Side-chain replacements in a minibinder against a MarR-type protein

The target is a bacterial HTH marR-type domain-containing protein.

Target sequence: MPSQALATFIRSTFRSVWALELLLLIAGEGARSWSQAELVAALRASELIVARAIEELAAAGLVLIEQDMRVRFGPVSDDLRDMTAMTGALYARSPDKIRRMIVSAGTDGLTAFSDAFRIRKD

Starting binder sequence: SLEERFDELMEEAEDYMSEEDVEKIKRLWRRLVRAFRKGRVSKRRLLEYLSELEKLIREFIALYLGISEEEAEEIFNEEFKEFFERIKEEVERQ

Predicted complex (target, then binder):
Amino acid sequence: MPSQALATFIRSTFRSVWALELLLLIAGEGARSWSQAELVAALRASELIVARAIEELAAAGLVLIEQDMRVRFGPVSDDLRDMTAMTGALYARSPDKIRRMIVSAGTDGLTAFSDAFRIRKD
Amino acid sequence: SLEERFDELMEEAEDYMSEEDVEKIKRLWRRLVRAFRKGRVSKRRLLEYLSELEKLIREFIALYLGISEEEAEEIFNEEFKEFFERIKEEVERQ
């Protein structure tokens, strides 16, 4: 069972499975500076998806976007570094559980747009 | 406003879908809204617009969350389908 603090971190940090997998990829080689093309190839996702995930992780204080747009692991606090390590351990141990947590949280964010498809006759 | 909400969604979708697919969503939705507001809609044409739009929204969900098309269909059915079914019901009354 993940702690309440870890569960809160996961649900509040990852809007998509893309963001989780990108973070764990980058954190797994913490000294490495990645180009966006390298991340696109490694994640097998579109340039758009990778760019959005990088923005979300940078906003969360987990990755650094360097001058040449390369990306590296860069948690702004020891707590975020520890949460990342614990997330990686949970993912290795119970991948379906963490994916369900993320999809549930991401779906809540997506639901904010669902009423954009309302029609009125006025 | 609903127009502003839709525009915000399209801006978000540009981060996940091709420009071509986003423009197709915009065109389909605008055609649907225009047809609906006139108070009469060809059922065949409306169902064609809805079918195409639903497919694109499911693709958006899959890309947005990083999940399979099958998982995205389940989420579409839970979170979006009622809005589209309401449109279909309104057409049945016309």

None of these binders has been made or assayed, so every structure and every effect on binding is a prediction.

The first design makes the replacements Asp15Lys/Tyr64Phe in the starting binder, which is the parent until something outranks it. Asp15, on helix 1, forms a salt bridge with target Arg52, and Tyr64, on helix 3, lies against target Arg15 and Leu110. Predicted binding is far weaker. The model cannot place this binder reliably, so its new contacts are unknown. A lysine facing Arg52 probably turns attraction into repulsion, though the lost hydroxyl may also matter.

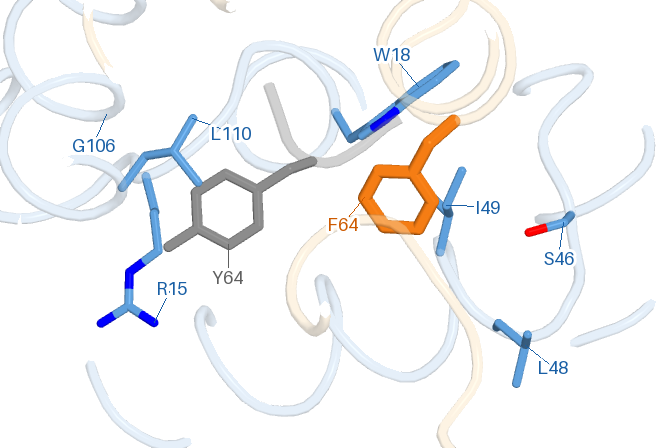
Tyr64Phe overlaid on the parent's pose near target Arg15, Trp18 and Leu110, with the old side chain gray, the new one orange and target residues blue. Here and below, any dashes link polar atoms that lie close in one sampled model; the description keeps to bonds found in a majority of the models.

Arg37Lys/Leu53Ile changes a helix 2 arginine that hydrogen bonds to the backbone of target Arg120 and a helix 3 leucine that touches target Phe117. The design ranks worse, and its pose is uncertain. Lysine has less reach than arginine, and isoleucine branches closer to the backbone than leucine, so either could disturb the fit.

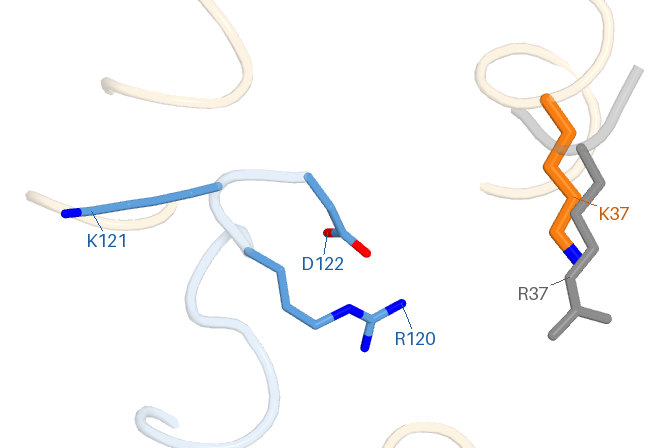
Arg37Lys beside target Arg120, Lys121 and Asp122.

In Phe6Arg/Leu53Val, both original residues rest on target Phe117, one from helix 1 and one from helix 3. Predicted affinity is far lower, with no dependable pose. Putting a charge beside that ring while shortening another of its neighbours would plausibly spoil its nonpolar surroundings.

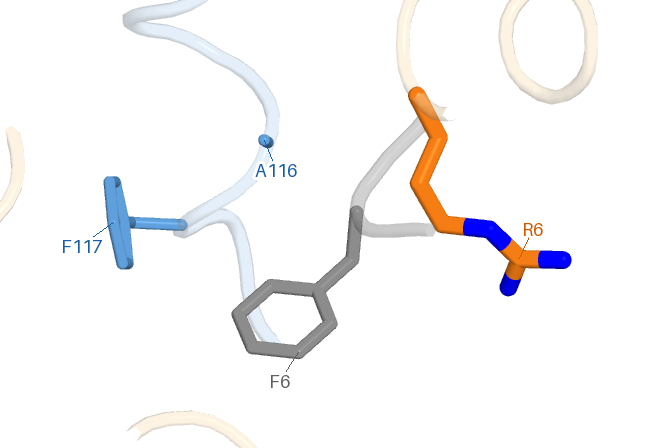
Phe6Arg superimposed on the parent's pose, with target Ala116 and Phe117.

Leu65Asp/Gly66Ala falls where helix 3 runs into a loop. Leu65 contacts target Gly106 and Leu110 and shares a main-chain hydrogen bond with Val17, while Gly66 only brushes target Val17, Trp18 and Arg99. This ranks worse. The complex is too uncertain to read, but aspartate is costly to bury against a nonpolar surface, and alanine may restrict the turn.

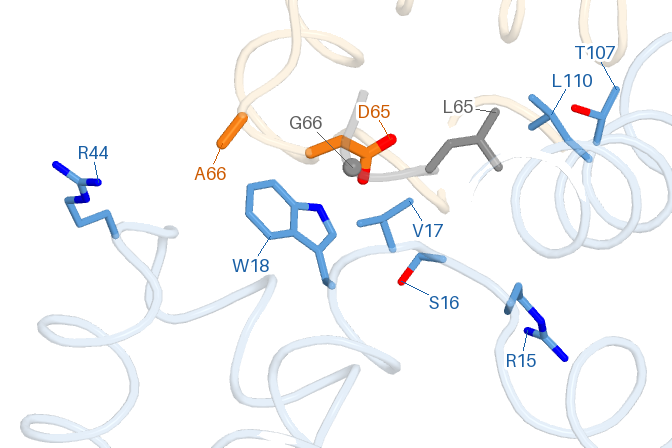
Leu65Asp/Gly66Ala on the parent's pose, near target Val17, Trp18 and Leu110.

Next, Arg37Lys/Tyr64Trp alters the hydrogen-bond donor to target Arg120 and the ring against target Arg15 and Leu110. Predicted binding is much weaker, and the binder's placement is doubtful. Both aromatic substitutes for Tyr64 now appear in large losses, which hints at a need for tyrosine itself, although neither is tested alone.

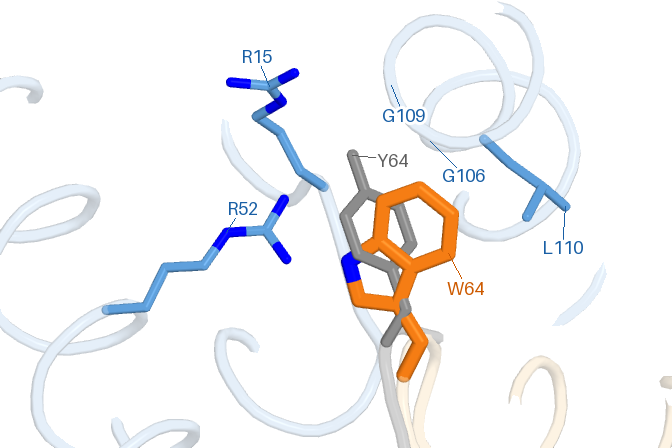
Tyr64Trp with target Arg15, Gly106, Gly109 and Leu110.

Phe60Asp/Leu63Asn lies wholly on helix 3. Phe60 touches target Leu110, and Leu63 touches target Ile49 while its backbone hydrogen bonds to Trp18. The design ranks far worse. No trustworthy pose emerges, but the likely cost is the exchange of hydrophobic surface for groups that prefer water.

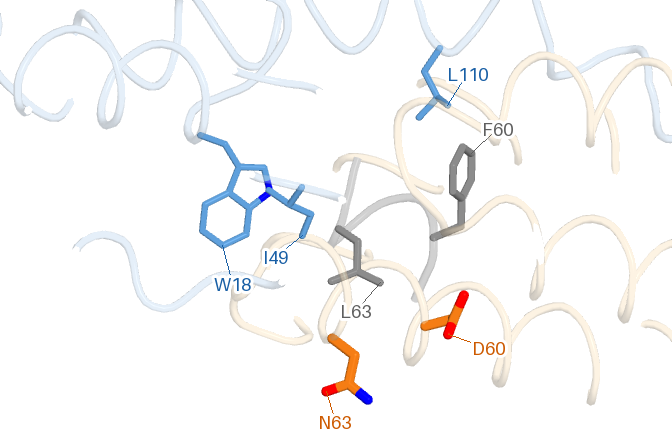
Phe60Asp/Leu63Asn overlaid on the parent's pose, with target Trp18, Ile49 and Leu110.

On helix 2, Phe36Tyr/Arg37Lys replaces the ring against target Ile119 and Lys121 and the arginine bonded to the backbone of target Arg120. Predicted affinity is lower. Tyr36 keeps Ile119 but loses Lys121, and Lys37 merely grazes Arg120, while binder Phe83 picks up target Ile119. The missing hydrogen bond is a reasonable suspect, since every design carrying Lys37 falls behind the parent.

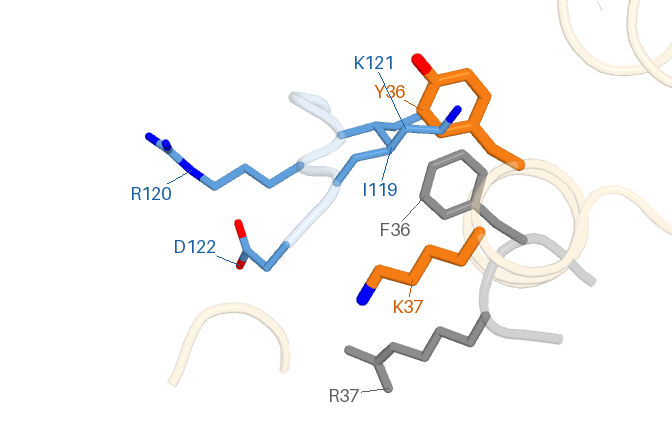
Phe36Tyr/Arg37Lys alongside target Ile119, Arg120 and Lys121.

Glu14Asp/Ile87Leu involves a helix 1 glutamate that scarcely reaches target Leu48 and a helix 4 isoleucine seated on target Ile119. It ranks worse, and there are no reliable contacts to explain why. Aspartate's poorer helix propensity or leucine's different branching could contribute.

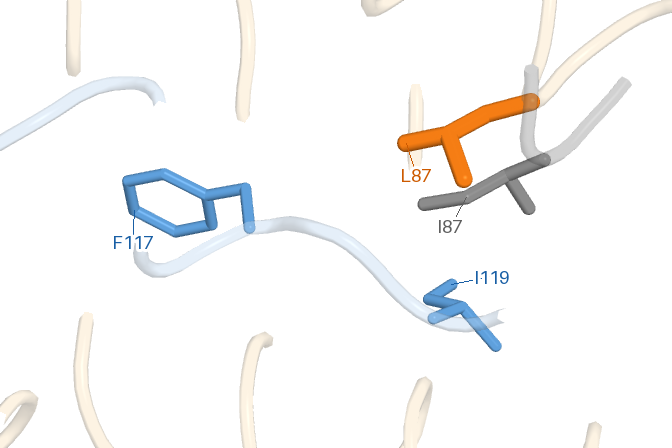
Ile87Leu near target Phe117 and Ile119.

With Glu12Leu/Ile61Leu, the residues replaced are a helix 1 salt-bridge partner of target Arg52 and a helix 3 contact of target Leu110. Predicted binding is weaker and the pose is unresolved. Leucine cannot pair with arginine's charge, which may account for part of the loss.

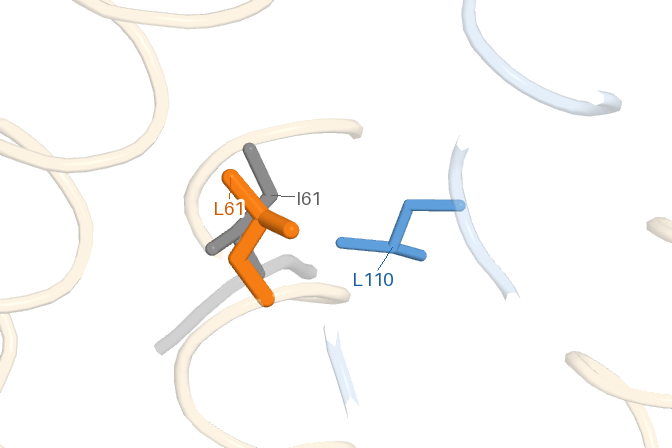
Ile61Leu next to target Leu110.

Tyr16Leu/Phe60Trp exchanges the helix 1 ring lying on target Arg52 and the helix 3 ring lying on target Leu110. The result is a far lower predicted affinity, without a credible pose. Leucine lacks the flat face that suits an arginine, and tryptophan may be too bulky at position 60.

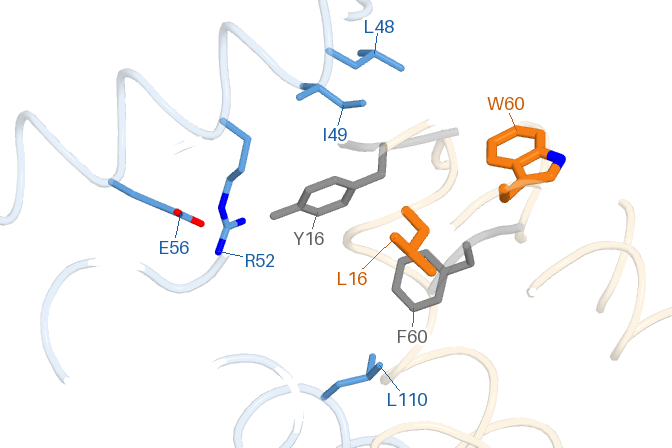
Tyr16Leu/Phe60Trp laid over the parent's pose, with target Ile49, Arg52 and Leu110.

Leu53Phe/Phe60Ala enlarges the helix 3 residue on target Phe117 and trims the one on target Leu110. It ranks far worse, and again the binder cannot be placed with confidence. Aspartate, tryptophan and alanine at position 60 all accompany large losses, suggesting that phenylalanine's size and hydrophobicity both count, though each comes with another replacement.

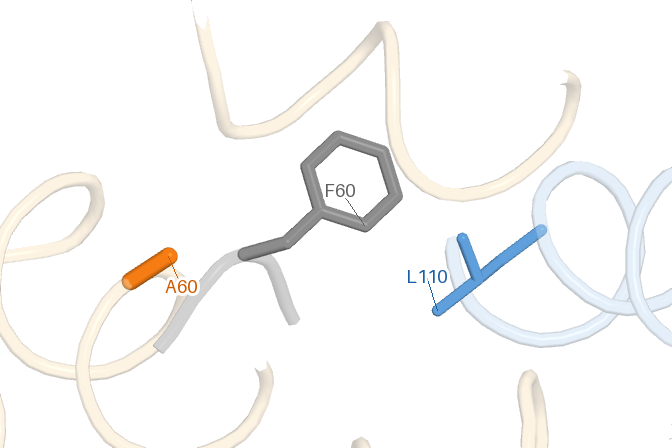
Phe60Ala on the parent's pose, beside target Leu110.

Leu2Met/Leu65Trp changes the start of helix 1, where Leu2 touches target Arg118, and the end of helix 3, where Leu65 meets target Val17, Gly106 and Leu110. Predicted binding is stronger, and this design becomes the parent. Met2 reaches target Arg120 as well as Arg118. Trp65 keeps the main-chain bond to Val17 and the contact with Leu110, and trades Gly106 for target Val103. The surrounding interface adjusts too. Binder Leu9 gains target Ala116, binder Tyr16 takes over target Ile49 from Leu63, binder Ile61 moves from target Leu110 to Phe113, and binder Tyr64 leaves Leu110. The broad indole may cover this nonpolar patch more fully, but the longer, flexible methionine could share the credit.

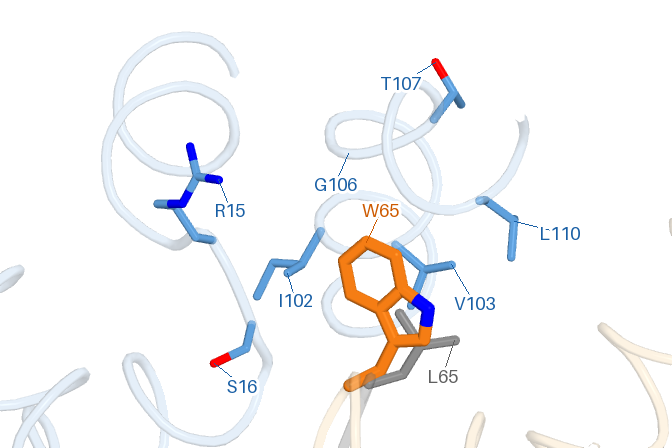
Leu65Trp among target Arg15, Val103, Gly106 and Leu110.

Glu78Asp/Phe80Val sits on helix 4, where the new parent has Glu78 in a salt bridge with target Arg100 and Phe80 against target Phe113 and Ser114. Predicted affinity is much lower. The pose is unreliable, but both side chains are shorter, so aspartate may struggle to reach the arginine and valine may leave a cavity.

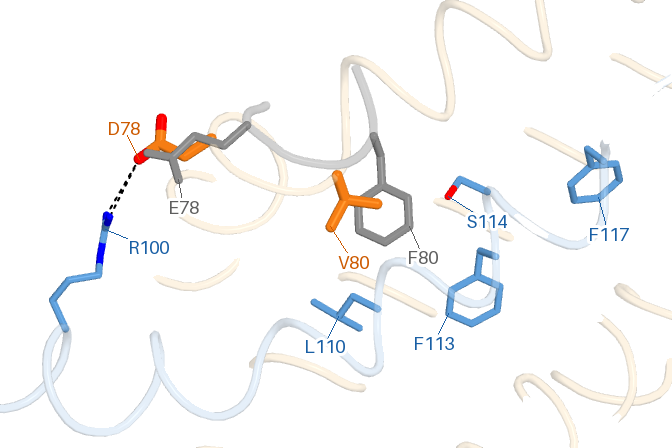
Glu78Asp/Phe80Val with target Arg100, Phe113, Ser114 and Phe117.

Also on helix 4, Glu79Asn/Phe83Leu replaces a glutamate against target Leu110 and a ring against target Phe117 and Arg118. The design ranks better, and both replacements pass into the parent. Asn79 still touches Leu110, and Leu83 keeps only Phe117. Binder Trp29 loses target Arg118, and binder Leu32 loses target Ile119, so the contacts do not explain the gain. Possibly a neutral amide is easier to hold beside Leu110 than a charge, or leucine eases crowding around Phe117.

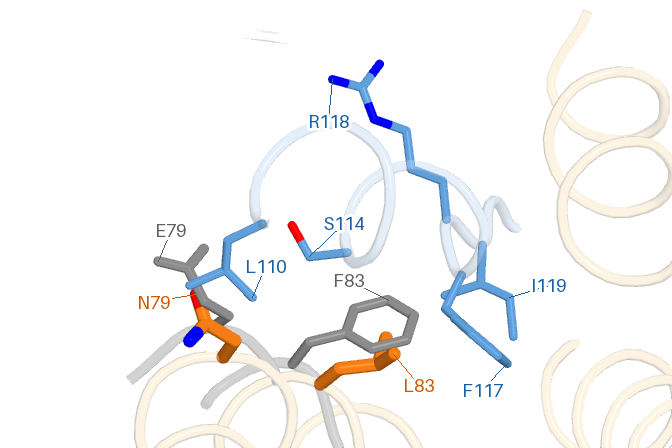
Glu79Asn/Phe83Leu near target Leu110, Phe117 and Arg118.

Phe6Leu/Glu90Trp alters the helix 1 ring on target Phe117 and a helix 4 glutamate that lies along target Lys121 and pairs with its charge. Predicted binding is far weaker. Leu6 still touches Phe117, but Trp90 hardly meets Lys121. Binder Leu9 comes away from target Ala116 and Phe117, and binder Arg37 loses its bond to target Arg120. New contacts from binder Trp29, Leu53 and Ile57 evidently do not compensate. The lost salt bridge may be responsible, as may the missing ring, since arginine at position 6 also accompanies a large loss.

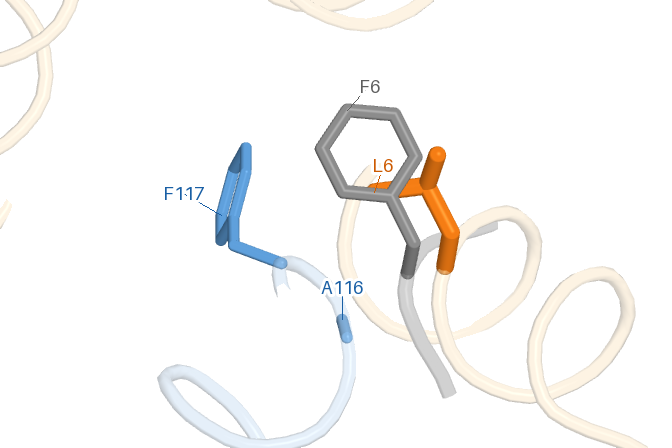
Phe6Leu beside target Ala116 and Phe117.

In Asp15Arg/Trp65Tyr, the parent's aspartate touches target Leu48 and pairs with Arg52, while its tryptophan now lies against target Arg15, Val103 and Gly109 and bonds through the main chain to Val17. This ranks far worse. The binder's new arginine loses the salt bridge and only skims Leu48. Tyr65 retains Val17 and Val103, gives up target Arg15 and Gly109, touches target Leu110 and hydrogen bonds to the backbone of Gly106. Farther off, binder Leu9 loses target Phe117, and binder Phe36 and Arg37 let go of target Arg120. Both positive residues tried at position 15 come with large losses, pointing to repulsion from Arg52, though the smaller ring at 65 may contribute.

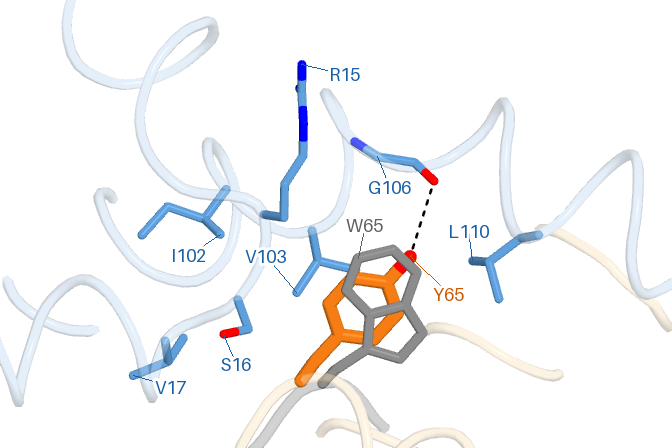
Trp65Tyr with target Val17, Val103, Gly106 and Leu110.

Met2Phe/Ile87Phe puts rings in place of the methionine on target Arg118 and Arg120 and the isoleucine on target Ile119. Predicted affinity is lower. Both rings keep those partners, and binder Trp65 regains target Leu110, but binder Phe36, Asn79 and Glu90 lose their packing against target Arg120, Leu110 and Lys121, respectively. The bulkier side chains may be nudging other parts of the interface apart.

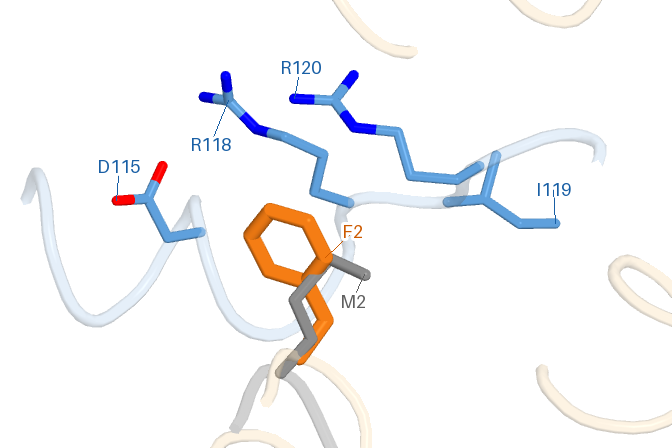
Met2Phe near target Asp115, Arg118 and Arg120.

The best design overall is therefore Leu2Met/Leu65Trp/Glu79Asn/Phe83Leu, which ranks far better than the starting binder and has a confidently predicted interface.

Final binder sequence: SMEERFDELMEEAEDYMSEEDVEKIKRLWRRLVRAFRKGRVSKRRLLEYLSELEKLIREFIALYWGISEEEAEEIFNENFKELFERIKEEVERQ

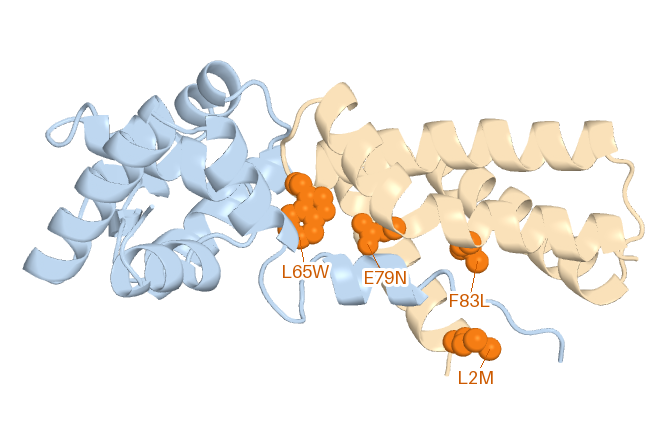
The whole final complex, with the target pale blue, the binder pale orange and the side chains of Leu2Met/Leu65Trp/Glu79Asn/Phe83Leu as orange spheres.

The predictions favor a binder that surrounds target Phe113, Phe117 and Ile119 with closely fitted hydrophobic side chains. Binder Leu9, Phe60, Ile61 and Phe80 cover Phe113. Binder Phe6, Trp29, Ile57 and Leu83 help enclose Phe117, and binder Val33, Phe36 and Ile87 gather around Ile119. Tryptophan at 65, against target Val103, is favored together with methionine at 2, as is asparagine at 79 together with leucine at 83. Because all replacements come in pairs, the preference at any single position remains an inference.

Around that core, the predictions favor acidic binder residues facing the target's basic ones, with Glu12 and Asp15 at Arg52, Glu78 at Arg100 and Glu90 at Lys121. They also favor keeping the binder's Tyr16 ring on target Arg52, its Arg37 within reach of the target Arg120 backbone, and its main chain at 63 and 65 bonded to target Trp18 and Val17, with tyrosine retained at 64. They argue against positive charge at binder position 15, charged or polar groups at hydrophobic sites such as 6, 60, 63 and 65, and resizing the rings at 6, 60 and 80. Even conservative replacements at 37, 53 and 87 appear only in designs with weaker predicted binding.